# A nanobody against a bacterial CPCC domain

The surface covered by this nanobody combines exposed hydrophobic side chains on strands, a glycine-rich loop and a short helical stretch. It belongs to a bacterial cysteine-rich CPCC domain-containing protein, of which the sequence here may be a single domain. All structures and binding effects below are computed predictions, with no experimental measurement behind them.

Target sequence: MSGARCPCCGFRTLGERGAFEICPVCFWQDDGQDESDLESVRGGPNGELSLLQARLNFTAFGACAKRLVPHVRRPLDDER

Starting nanobody (VHH): QVQLQESGGGLVQPGSSLRLSCAASGFTSDNYRMHWVRQAPGKGPEWVSSISGDGSTTNYATSVKGRFSISRDNPSKTLYLQMNSLRPEDSAVYYCARDLFDDDYDDAGLIYYRGQGTQVTVSS

Predicted structure:
Amino acid sequence: MSGARCPCCGFRTLGERGAFEICPVCFWQDDGQDESDLESVRGGPNGELSLLQARLNFTAFGACAKRLVPHVRRPLDDER
Amino acid sequence: QVQLQESGGGLVQPGSSLRLSCAASGFTSDNYRMHWVRQAPGKGPEWVSSISGDGSTTNYATSVKGRFSISRDNPSKTLYLQMNSLRPEDSAVYYCARDLFDDDYDDAGLIYYRGQGTQVTVSS
């Protein structure tokens, strides 16, 4: 029932926002970025990725970064 | 088996300096980007700084840039954080952390392994 949506892929894969959880569907590590700082590069767990670039990457090849494609999985039914 | 042990925390006054250390074992340390992360009571974790496997690239959160300095000594498998001009808002448990994957990529760190932490308290 409850759970937070990953800001990169939109699936309900996180326990809570901003807790450095790694989304298993896209492998974004949630540092708390959202629409208010979509284009910012924080330099933290996601390196040089902005949330905007991570979303574009997910749309293009199914993960927030190319190197992470082999590690992701499809969302579960209750994560949709 | 990855092991990380932080030390060097303490209770200090504002404006003081502290140097944190992290002893690493169970992996070839120069292959991995390392980080300092901190967490204050009742707050989510905050990334503080990172350093590349070979030590050539460092990055800092805006809140600490100019005051904190990350370094590593790969022969001794030790990571350091020099903290200068400490403020009350720097009070937190400080963790050293290692990336999940080796340091071949610039676009994602994926902070995964961390130690037990060392407490830093800055109080007048």
């Amino acid at each position: 029932m409850s759970g937070a949506r990953c800001p990169c892929c939109g699936f309900r894969t996180l326990g809570e926002r901003g807790a450095f959880e790694i989304c298993p569907v896209c492998f974004w590590q949630d540092d708390g970025q959202d629409e208010s700082d979509l284009e910012s590069v924080r330099g933290g767990p996601n390196g040089e990725l902005s949330l905007l670039q991570a979303r574009l990457n997910f749309t293009a090849f199914g993960a927030c970064a190319k190197r992470l494609v082999p590690h992701v999985r499809r969302p579960l039914d209750d994560e949709r | 088996q990855v092991q990380l042990q932080e030390s060097g925390g303490g209770l200090v006054q504002p404006g003081s300096s502290l140097r944190l250390s992290c002893a690493a074992s169970g992996f070839t340390s120069d292959n991995y980007r390392m980080h300092w992360v901190r967490q204050a009571p009742g707050k989510g974790p905050e990334w503080v700084s990172s350093i590349s496997g070979d030590g050539s690239t460092t990055n800092y959160a805006t809140s600490v840039k100019g005051r904190f300095s990350i370094s590593r000594d790969n022969p001794s498998k030790t990571l350091y954080l020099q903290m200068n001009s400490l403020r009350p808002e720097d009070s937190a448990v400080y963790y050293c952390a290692r990336d999940l994957f080796d340091d071949d990529y610039d676009d994602a760190g994926l902070i995964y392994y961390r130690g037990q932490g060392t407490q830093v308290t800055v109080s007048s």

Residues are numbered sequentially along each chain, without an antibody numbering scheme. In the starting model, the binder's framework residues V37, P45 and W47 gather around target F20, and W47 also lies against the target loop at G43, G44 and P45. Both chains have a proline at position 45. The binder's third complementarity-determining region, CDR3, supplies the rest of the interface, reaching across the loop, the strands and the helical residues.

Each mutant is compared with its parent, the best design up to that point. All mutations are in the binder.

## CDR3 along the target's loop and helix

The first mutation, D107->N, replaces an aspartate that rests against target L49. The mutant ranks lower than the parent. The asparagine only grazes target G47 and E48, and the L49 contact is gone. Since the two side chains are nearly the same size, the loss of charge or the altered hydrogen bonding is a likelier cause than bulk.

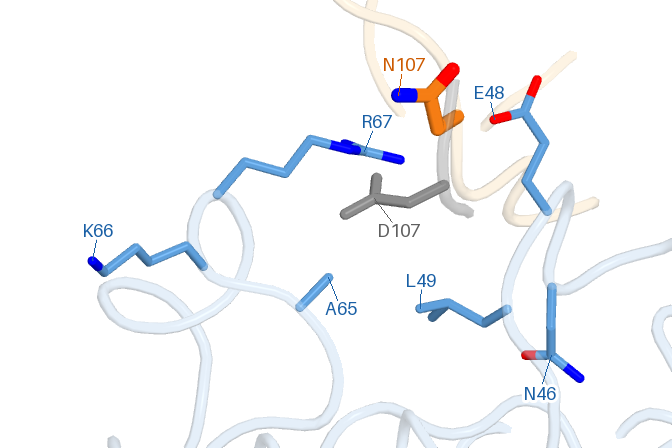
The D107->N site, with the old side chain in gray, the new one in orange and target residues, including E48, L49 and R67, in blue. Only one of the repeated predictions is pictured each time, with dashes for its possible hydrogen bonds; some don't hold up in repeat predictions, and the text doesn't count them.

In F101->Y + D102->E + Y105->E, the original phenylalanine lies against target L68 and H71, the aspartate has no stable partner on the target, and the tyrosine leans on target R67. The combination is predicted to be very harmful. The binder can no longer be placed with confidence, so there are no new contacts to read. Altering both aromatic residues that face the helix may be responsible, but their effects cannot be separated.

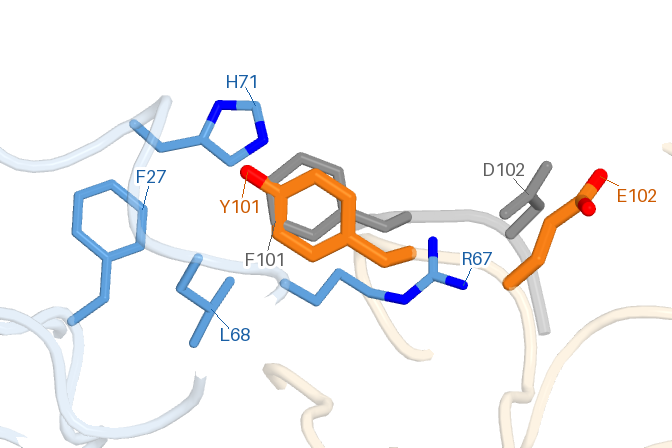
F101->Y and D102->E, shown with target F27, R67, L68 and H71.

The backbone of binder G109 forms a hydrogen bond with the backbone of target P45, and G109->E adds a charged side chain at this point. By the score, the mutant is far inferior, and its position on the target is uncertain. Glycine permits close approach and backbone angles that other residues adopt poorly, and either property could matter here.

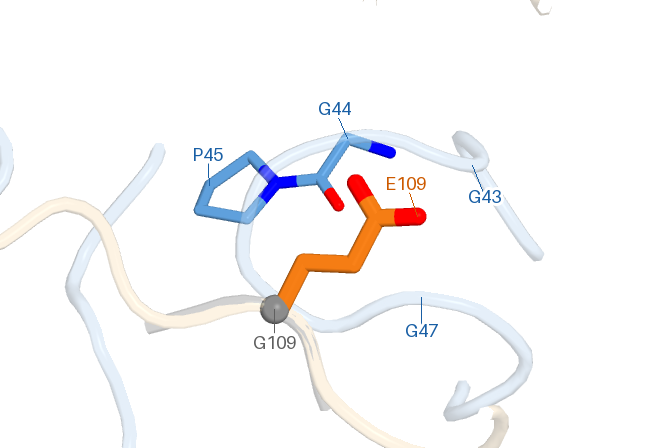
G109->E beside target loop residues G43, G44, P45 and G47.

F101->V + A108->G + G109->A shrinks the side chain facing target L68 and H71, trims the alanine that touches target N46, and adds a methyl group to the glycine bonded to target P45. This mutant ranks far lower. No reliable binding geometry emerges. Lost packing and a changed loop shape are both plausible, and no single mutation can be blamed.

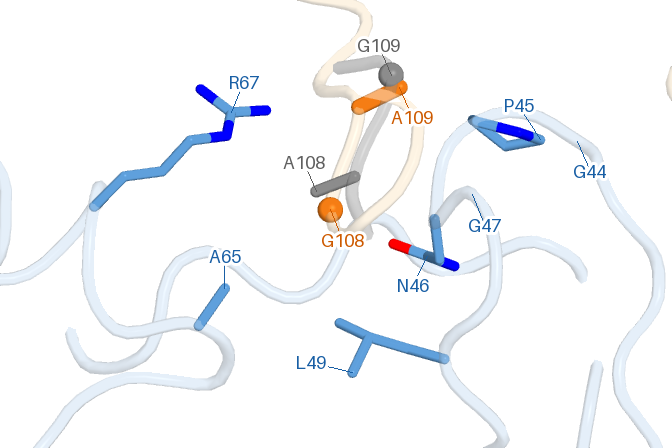
A108->G and G109->A, with target residues including G44, P45 and N46.

D107->I puts a branched hydrocarbon in place of the aspartate next to target L49. The prediction is that it is strongly harmful, and the complex is left poorly defined. A neighboring leucine does not necessarily make a hydrophobic pocket. Isoleucine removes the charge and branches close to the backbone, which may unsettle this parent's CDR3.

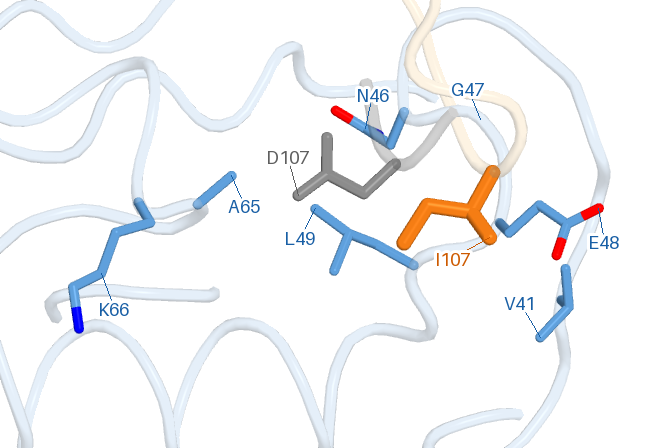
D107->I laid onto the parent's pose, near target N46, E48, L49 and K66.

F101->T changes only the ring that covers target L68 and H71. The mutant ranks far below the parent and has no dependable placement. This single mutation shows that the position matters in its own right, probably because a small polar side chain cannot cover the surface that phenylalanine does.

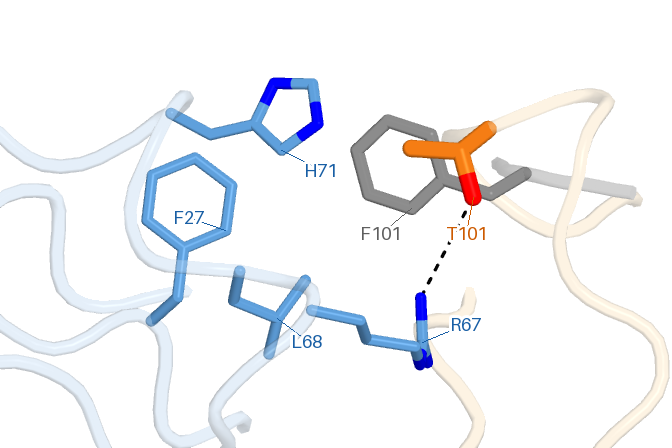
F101->T, with target F27, R67, L68 and H71.

With D107->Y, the aspartate beside target L49 becomes a large aromatic residue. The result is much inferior by the score, and the model does not settle on a bound arrangement. Amide, aliphatic and aromatic replacements have all fallen short, suggesting that the starting CDR3 favors a small acidic residue here. The starting design remains the parent.

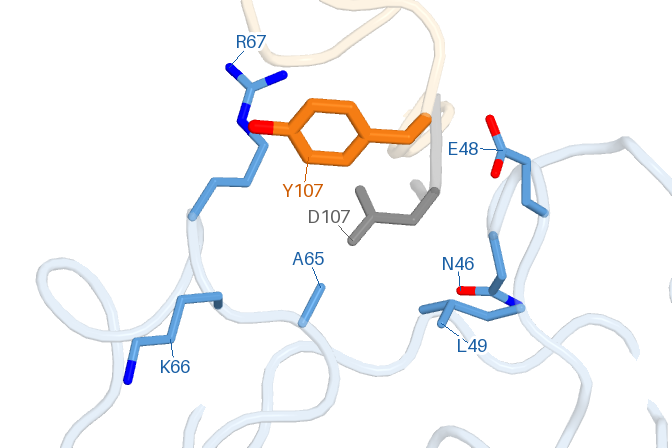
D107->Y among target residues including N46, L49, K66 and R67.

## CDR2 at the periphery

D54->S removes a negative charge from a CDR2 position that has no lasting contact with the target. It is predicted to be helpful. The serine makes no steady contact either, and elsewhere binder D107 loses its packing against target L49. The contacts do not explain the gain. S54 is carried forward in the new parent.

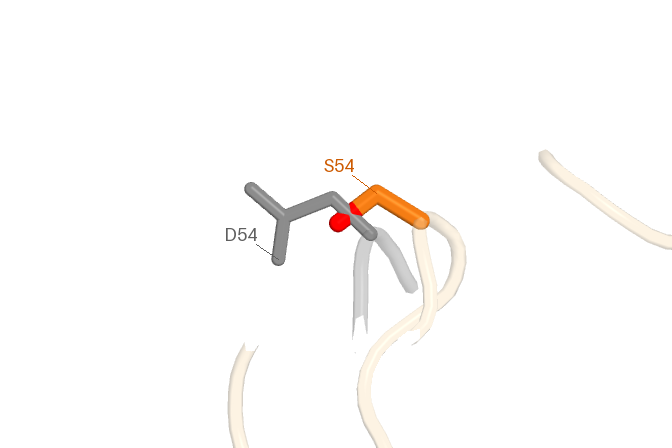
D54->S, with no target residue near enough to be drawn.

## CDR3 across the target's strands and helix

D99->E + Y105->D + L110->P alters an aspartate with no steady target contact, a tyrosine that now only brushes target R67, and a leucine seated on target I22 and F27. The mutant ranks higher, and all three mutations join S54 in the parent. Neither E99 nor D105 holds a contact with the target, while P110 keeps the packing on target I22 and F27.

Proline restricts the backbone and may hold CDR3 in a suitable shape while still offering a nonpolar surface, although the gain belongs to the three mutations together. The surrounding contacts also differ from those at the start. Binder D107 forms a salt bridge with target R67, the backbone of binder A108 hydrogen-bonds to the same arginine, and binder F101 reaches target F27.

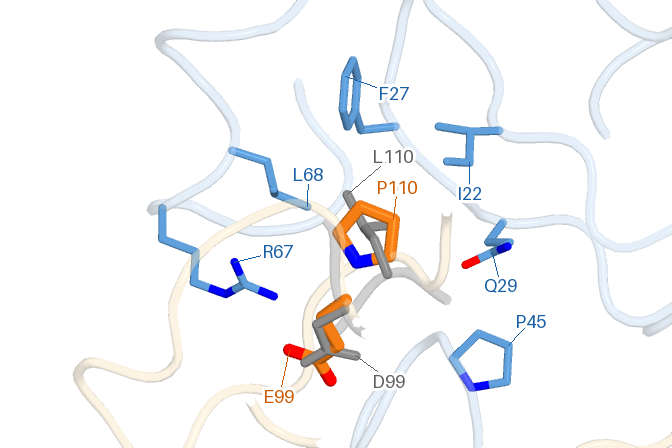
L110->P and D99->E, with target residues including I22, F27, Q29 and P45.

Next comes L100->R + D107->Y + I111->Y. In the parent, L100 lightly touches target F27, D107 pairs with target R67, and I111 rests on target P45 while its backbone hydrogen-bonds to target Q29. Together the mutations are predicted to be highly harmful, with no trustworthy model of the complex. A charge near a hydrophobic patch, the removal of the salt bridge and crowding at position 111 could each contribute.

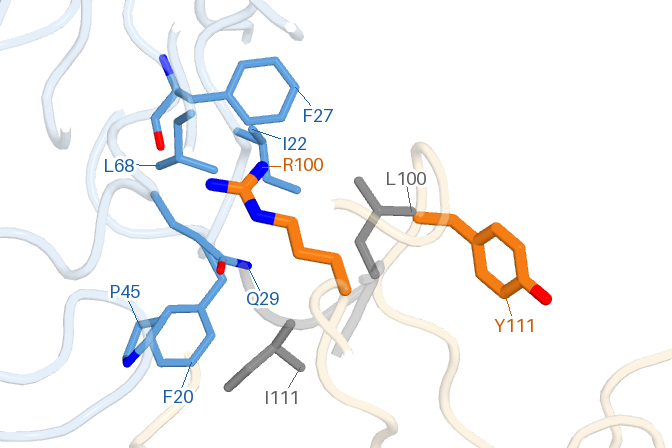
I111->Y and L100->R laid onto the parent's pose, with target F20, F27, Q29 and P45 among the residues drawn.

F101->L + P110->N + I111->L replaces the ring on target F27, L68 and H71, the proline on target I22 and F27, and the isoleucine at target Q29 and P45. The score places this mutant far below the parent, and its contacts cannot be assigned. The leucines preserve hydrophobic character but change shape, while asparagine brings a polar group to a nonpolar patch. Any of these might spoil the fit.

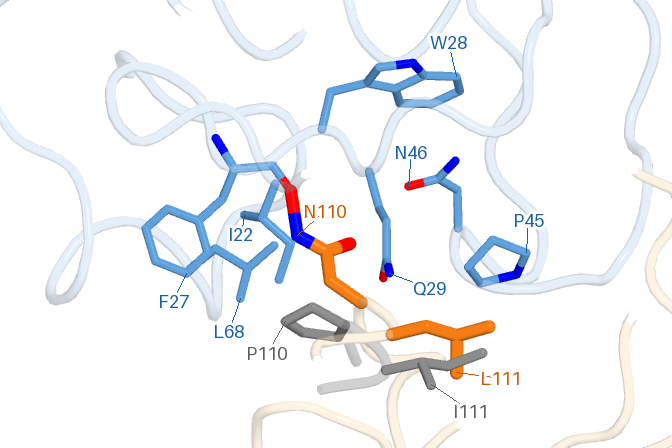
P110->N and I111->L near target I22, F27, Q29 and P45.

D107->L exchanges the aspartate that lies against target R67 and pairs with its charge for an uncharged side chain. The mutation is predicted to be harmless, ranking about level with the parent, which keeps D107. Leucine loses the salt bridge but still packs against the arginine. Nonpolar contact may compensate, since exposed salt bridges often contribute little net stability. The earlier single substitutions here involved other side chains and another parent, so this tolerance could reflect leucine itself or its changed surroundings.

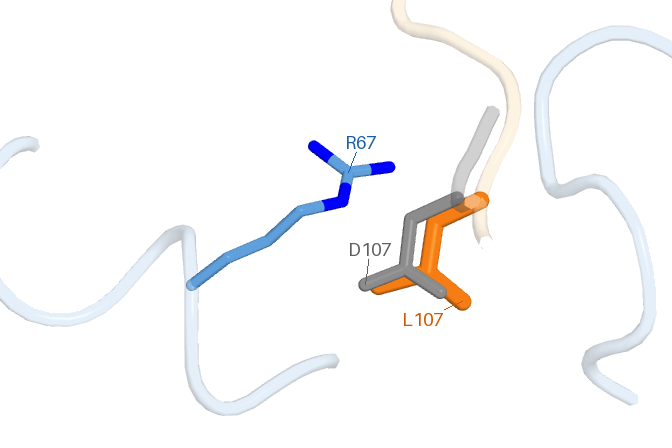
D107->L next to target R67.

In F101->S + D107->K + A108->L, the phenylalanine on target F27, L68 and H71 changes along with the aspartate and alanine that engage target R67. This mutant is far inferior by the score and cannot be positioned reliably. Serine removes the ring, much as threonine did, and lysine would bring a positive charge toward the arginine. Both are reasonable suspects, as is the added bulk at position 108.

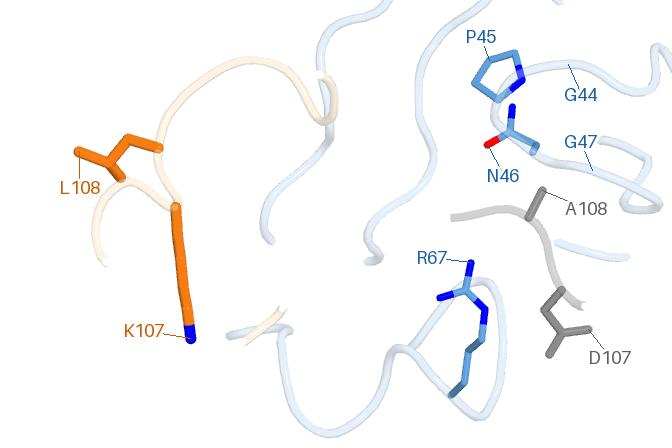
A108->L and D107->K laid onto the parent's pose, with target G44, P45, N46, G47 and R67.

P110->F substitutes an aromatic ring for the compact proline on target I22 and F27. It ranks much lower, and the binding geometry becomes uncertain. Both leucine and proline are accommodated here in the models, so hydrophobicity alone seems insufficient. Phenylalanine may be too large for the space, and it also gives up proline's backbone constraint.

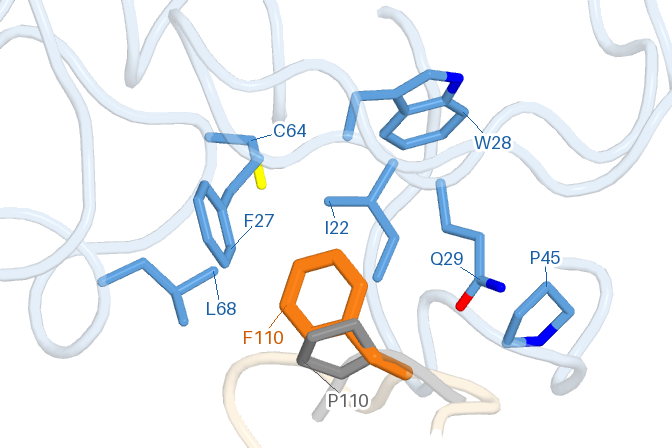
P110->F among target residues including I22, F27, W28 and L68.

F101->Q + G109->Y + P110->R places polar side chains at the positions that share target F27, and a large ring at a glycine that now just skims target P45 and R67. The set is predicted to be severely harmful. No convincing complex results, as might be expected if nonpolar packing is lost and the loop is crowded, though the individual effects are unresolved.

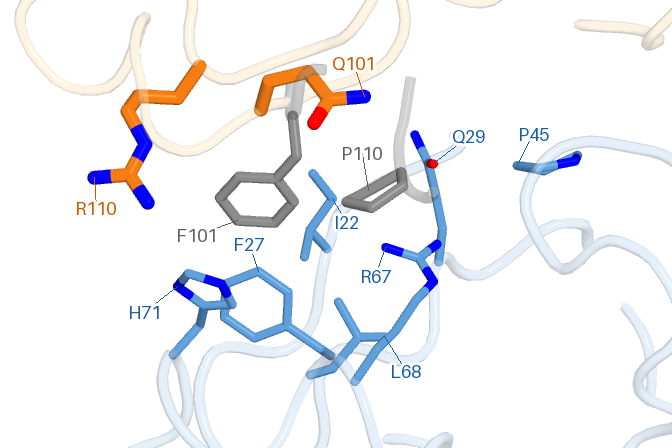
P110->R and F101->Q laid onto the parent's pose, with target residues including I22, F27, L68 and H71.

## CDR1 and the contact face of CDR3

R33->L replaces a CDR1 arginine that has no persistent contact with the target. The mutant is inferior by the score. Leucine also finds no steady partner, but binder I111 gains packing on target F20 while binder P110 loses its contact with target F27. The arginine may therefore act indirectly, by influencing how CDR3 sits.

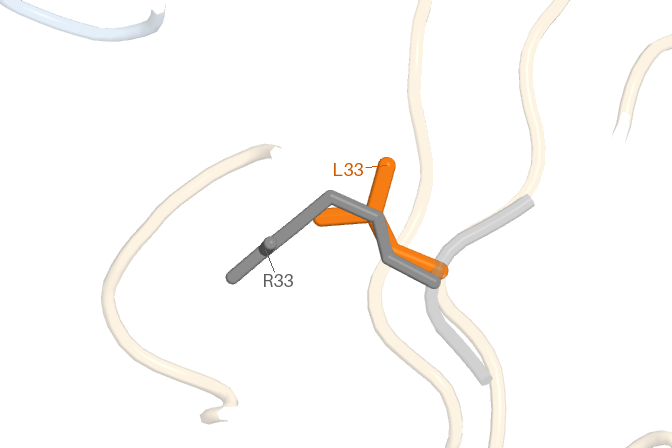
R33->L, with no target residue close enough to appear.

Binder I111 packs against target P45 and uses its backbone to hydrogen-bond with target Q29. I111->N, which makes this side chain polar at a similar size, ranks far lower and leaves the binder without a well-defined position. Asparagine has the same backbone groups available for the hydrogen bond, so the loss probably comes from removing the hydrophobic side chain that helps seat them.

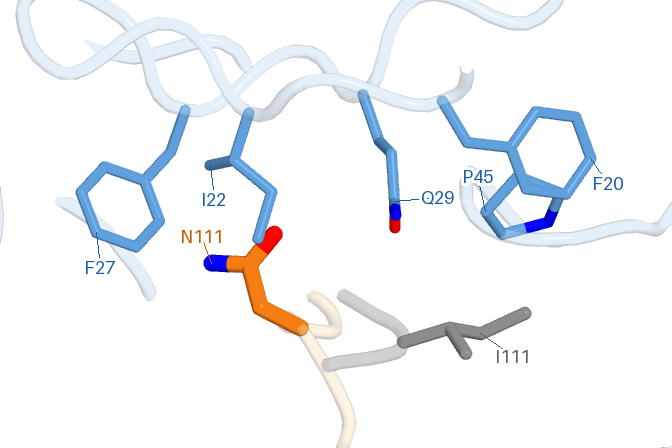
I111->N laid onto the parent's pose, with target F20, I22, F27, Q29 and P45.

H35->T + F101->Y + D107->Y changes a CDR1 histidine in glancing contact with target G44, the phenylalanine on target F27, L68 and H71, and the aspartate paired with target R67. The combination is predicted to be harmful, although its contacts can still be read. T35 has no steady target contact, Y101 keeps the ring's packing and adds a hydrogen bond to target H71, and Y107 lies against target R67.

Elsewhere, binder D103 takes over the salt bridge to that arginine, binder P110 reaches target L68, and binder I111 reaches target F20. Framework W47, however, loses its packing on target F20 and P45. That loss may outweigh the additions, which illustrates why a new hydrogen bond has to be judged along with the rest of the interface.

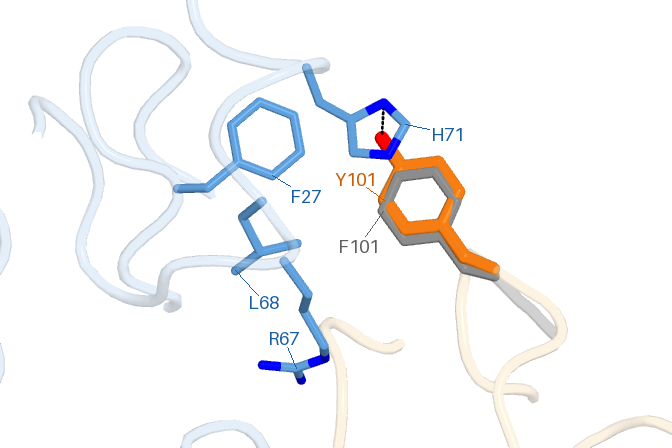
F101->Y, shown with target F27, R67, L68 and H71.

L100->P + F101->L + P110->S acts around target F27, which L100 grazes and on which both F101 and P110 rest. The mutant ranks far below the parent, with no secure placement on the target. Adding a proline at one point and removing it at another could reshape CDR3, and losing the aromatic ring may add to the effect.

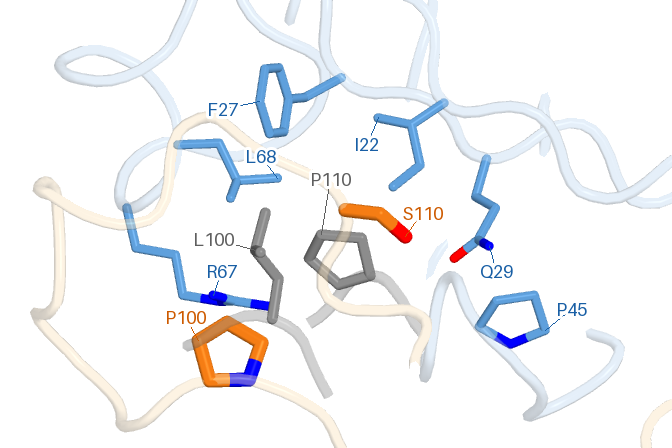
P110->S and L100->P laid onto the parent's pose, near target I22, F27, Q29 and L68.

## The interface as a whole

The best design overall carries D54->S + D99->E + Y105->D + L110->P. It ranks far higher than the starting nanobody, and its interface is predicted with confidence.

Final sequence: QVQLQESGGGLVQPGSSLRLSCAASGFTSDNYRMHWVRQAPGKGPEWVSSISGSGSTTNYATSVKGRFSISRDNPSKTLYLQMNSLRPEDSAVYYCARELFDDDDDDAGPIYYRGQGTQVTVSS

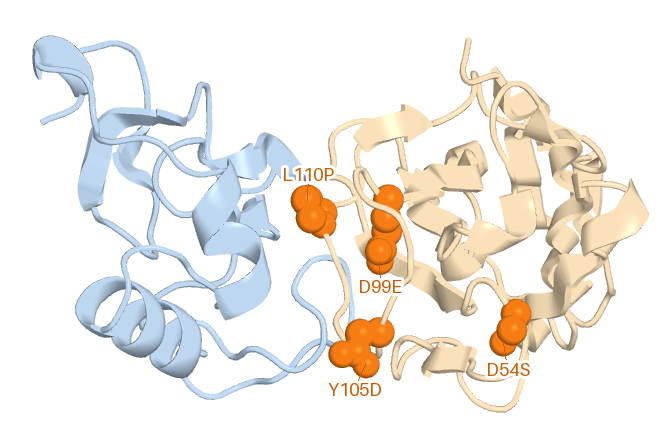
The final complex, with the target in pale blue, the binder in pale orange and the side chains that differ from the start as orange spheres.

The predictions favor a binder that covers the target's nonpolar patches with closely fitted side chains. Binder position 101 suits an aromatic ring across target F27, L68 and H71. Phenylalanine is the best-supported choice, since tyrosine appears only in combinations that rank lower. Position 110 suits a compact nonpolar residue on target I22 and F27, with proline in the best design. Position 111 suits isoleucine against target P45, with its backbone bonded to target Q29. Framework V37, P45 and W47 enclose target F20 and appear worth preserving, although no mutant tests them directly.

At target R67, the favored arrangement is a backbone hydrogen bond from binder A108 and a salt bridge from binder D107, though leucine at 107 serves about as well in the final background. Positions without steady target contacts also count, with serine preferred to aspartate at binder position 54 and arginine to leucine at 33.

The predictions argue against small polar residues at binder position 101, a bulky ring at 110 and a polar side chain at 111. They also favor leaving glycine at 109, because every mutant that replaces it, alone or in combination, ranks far lower.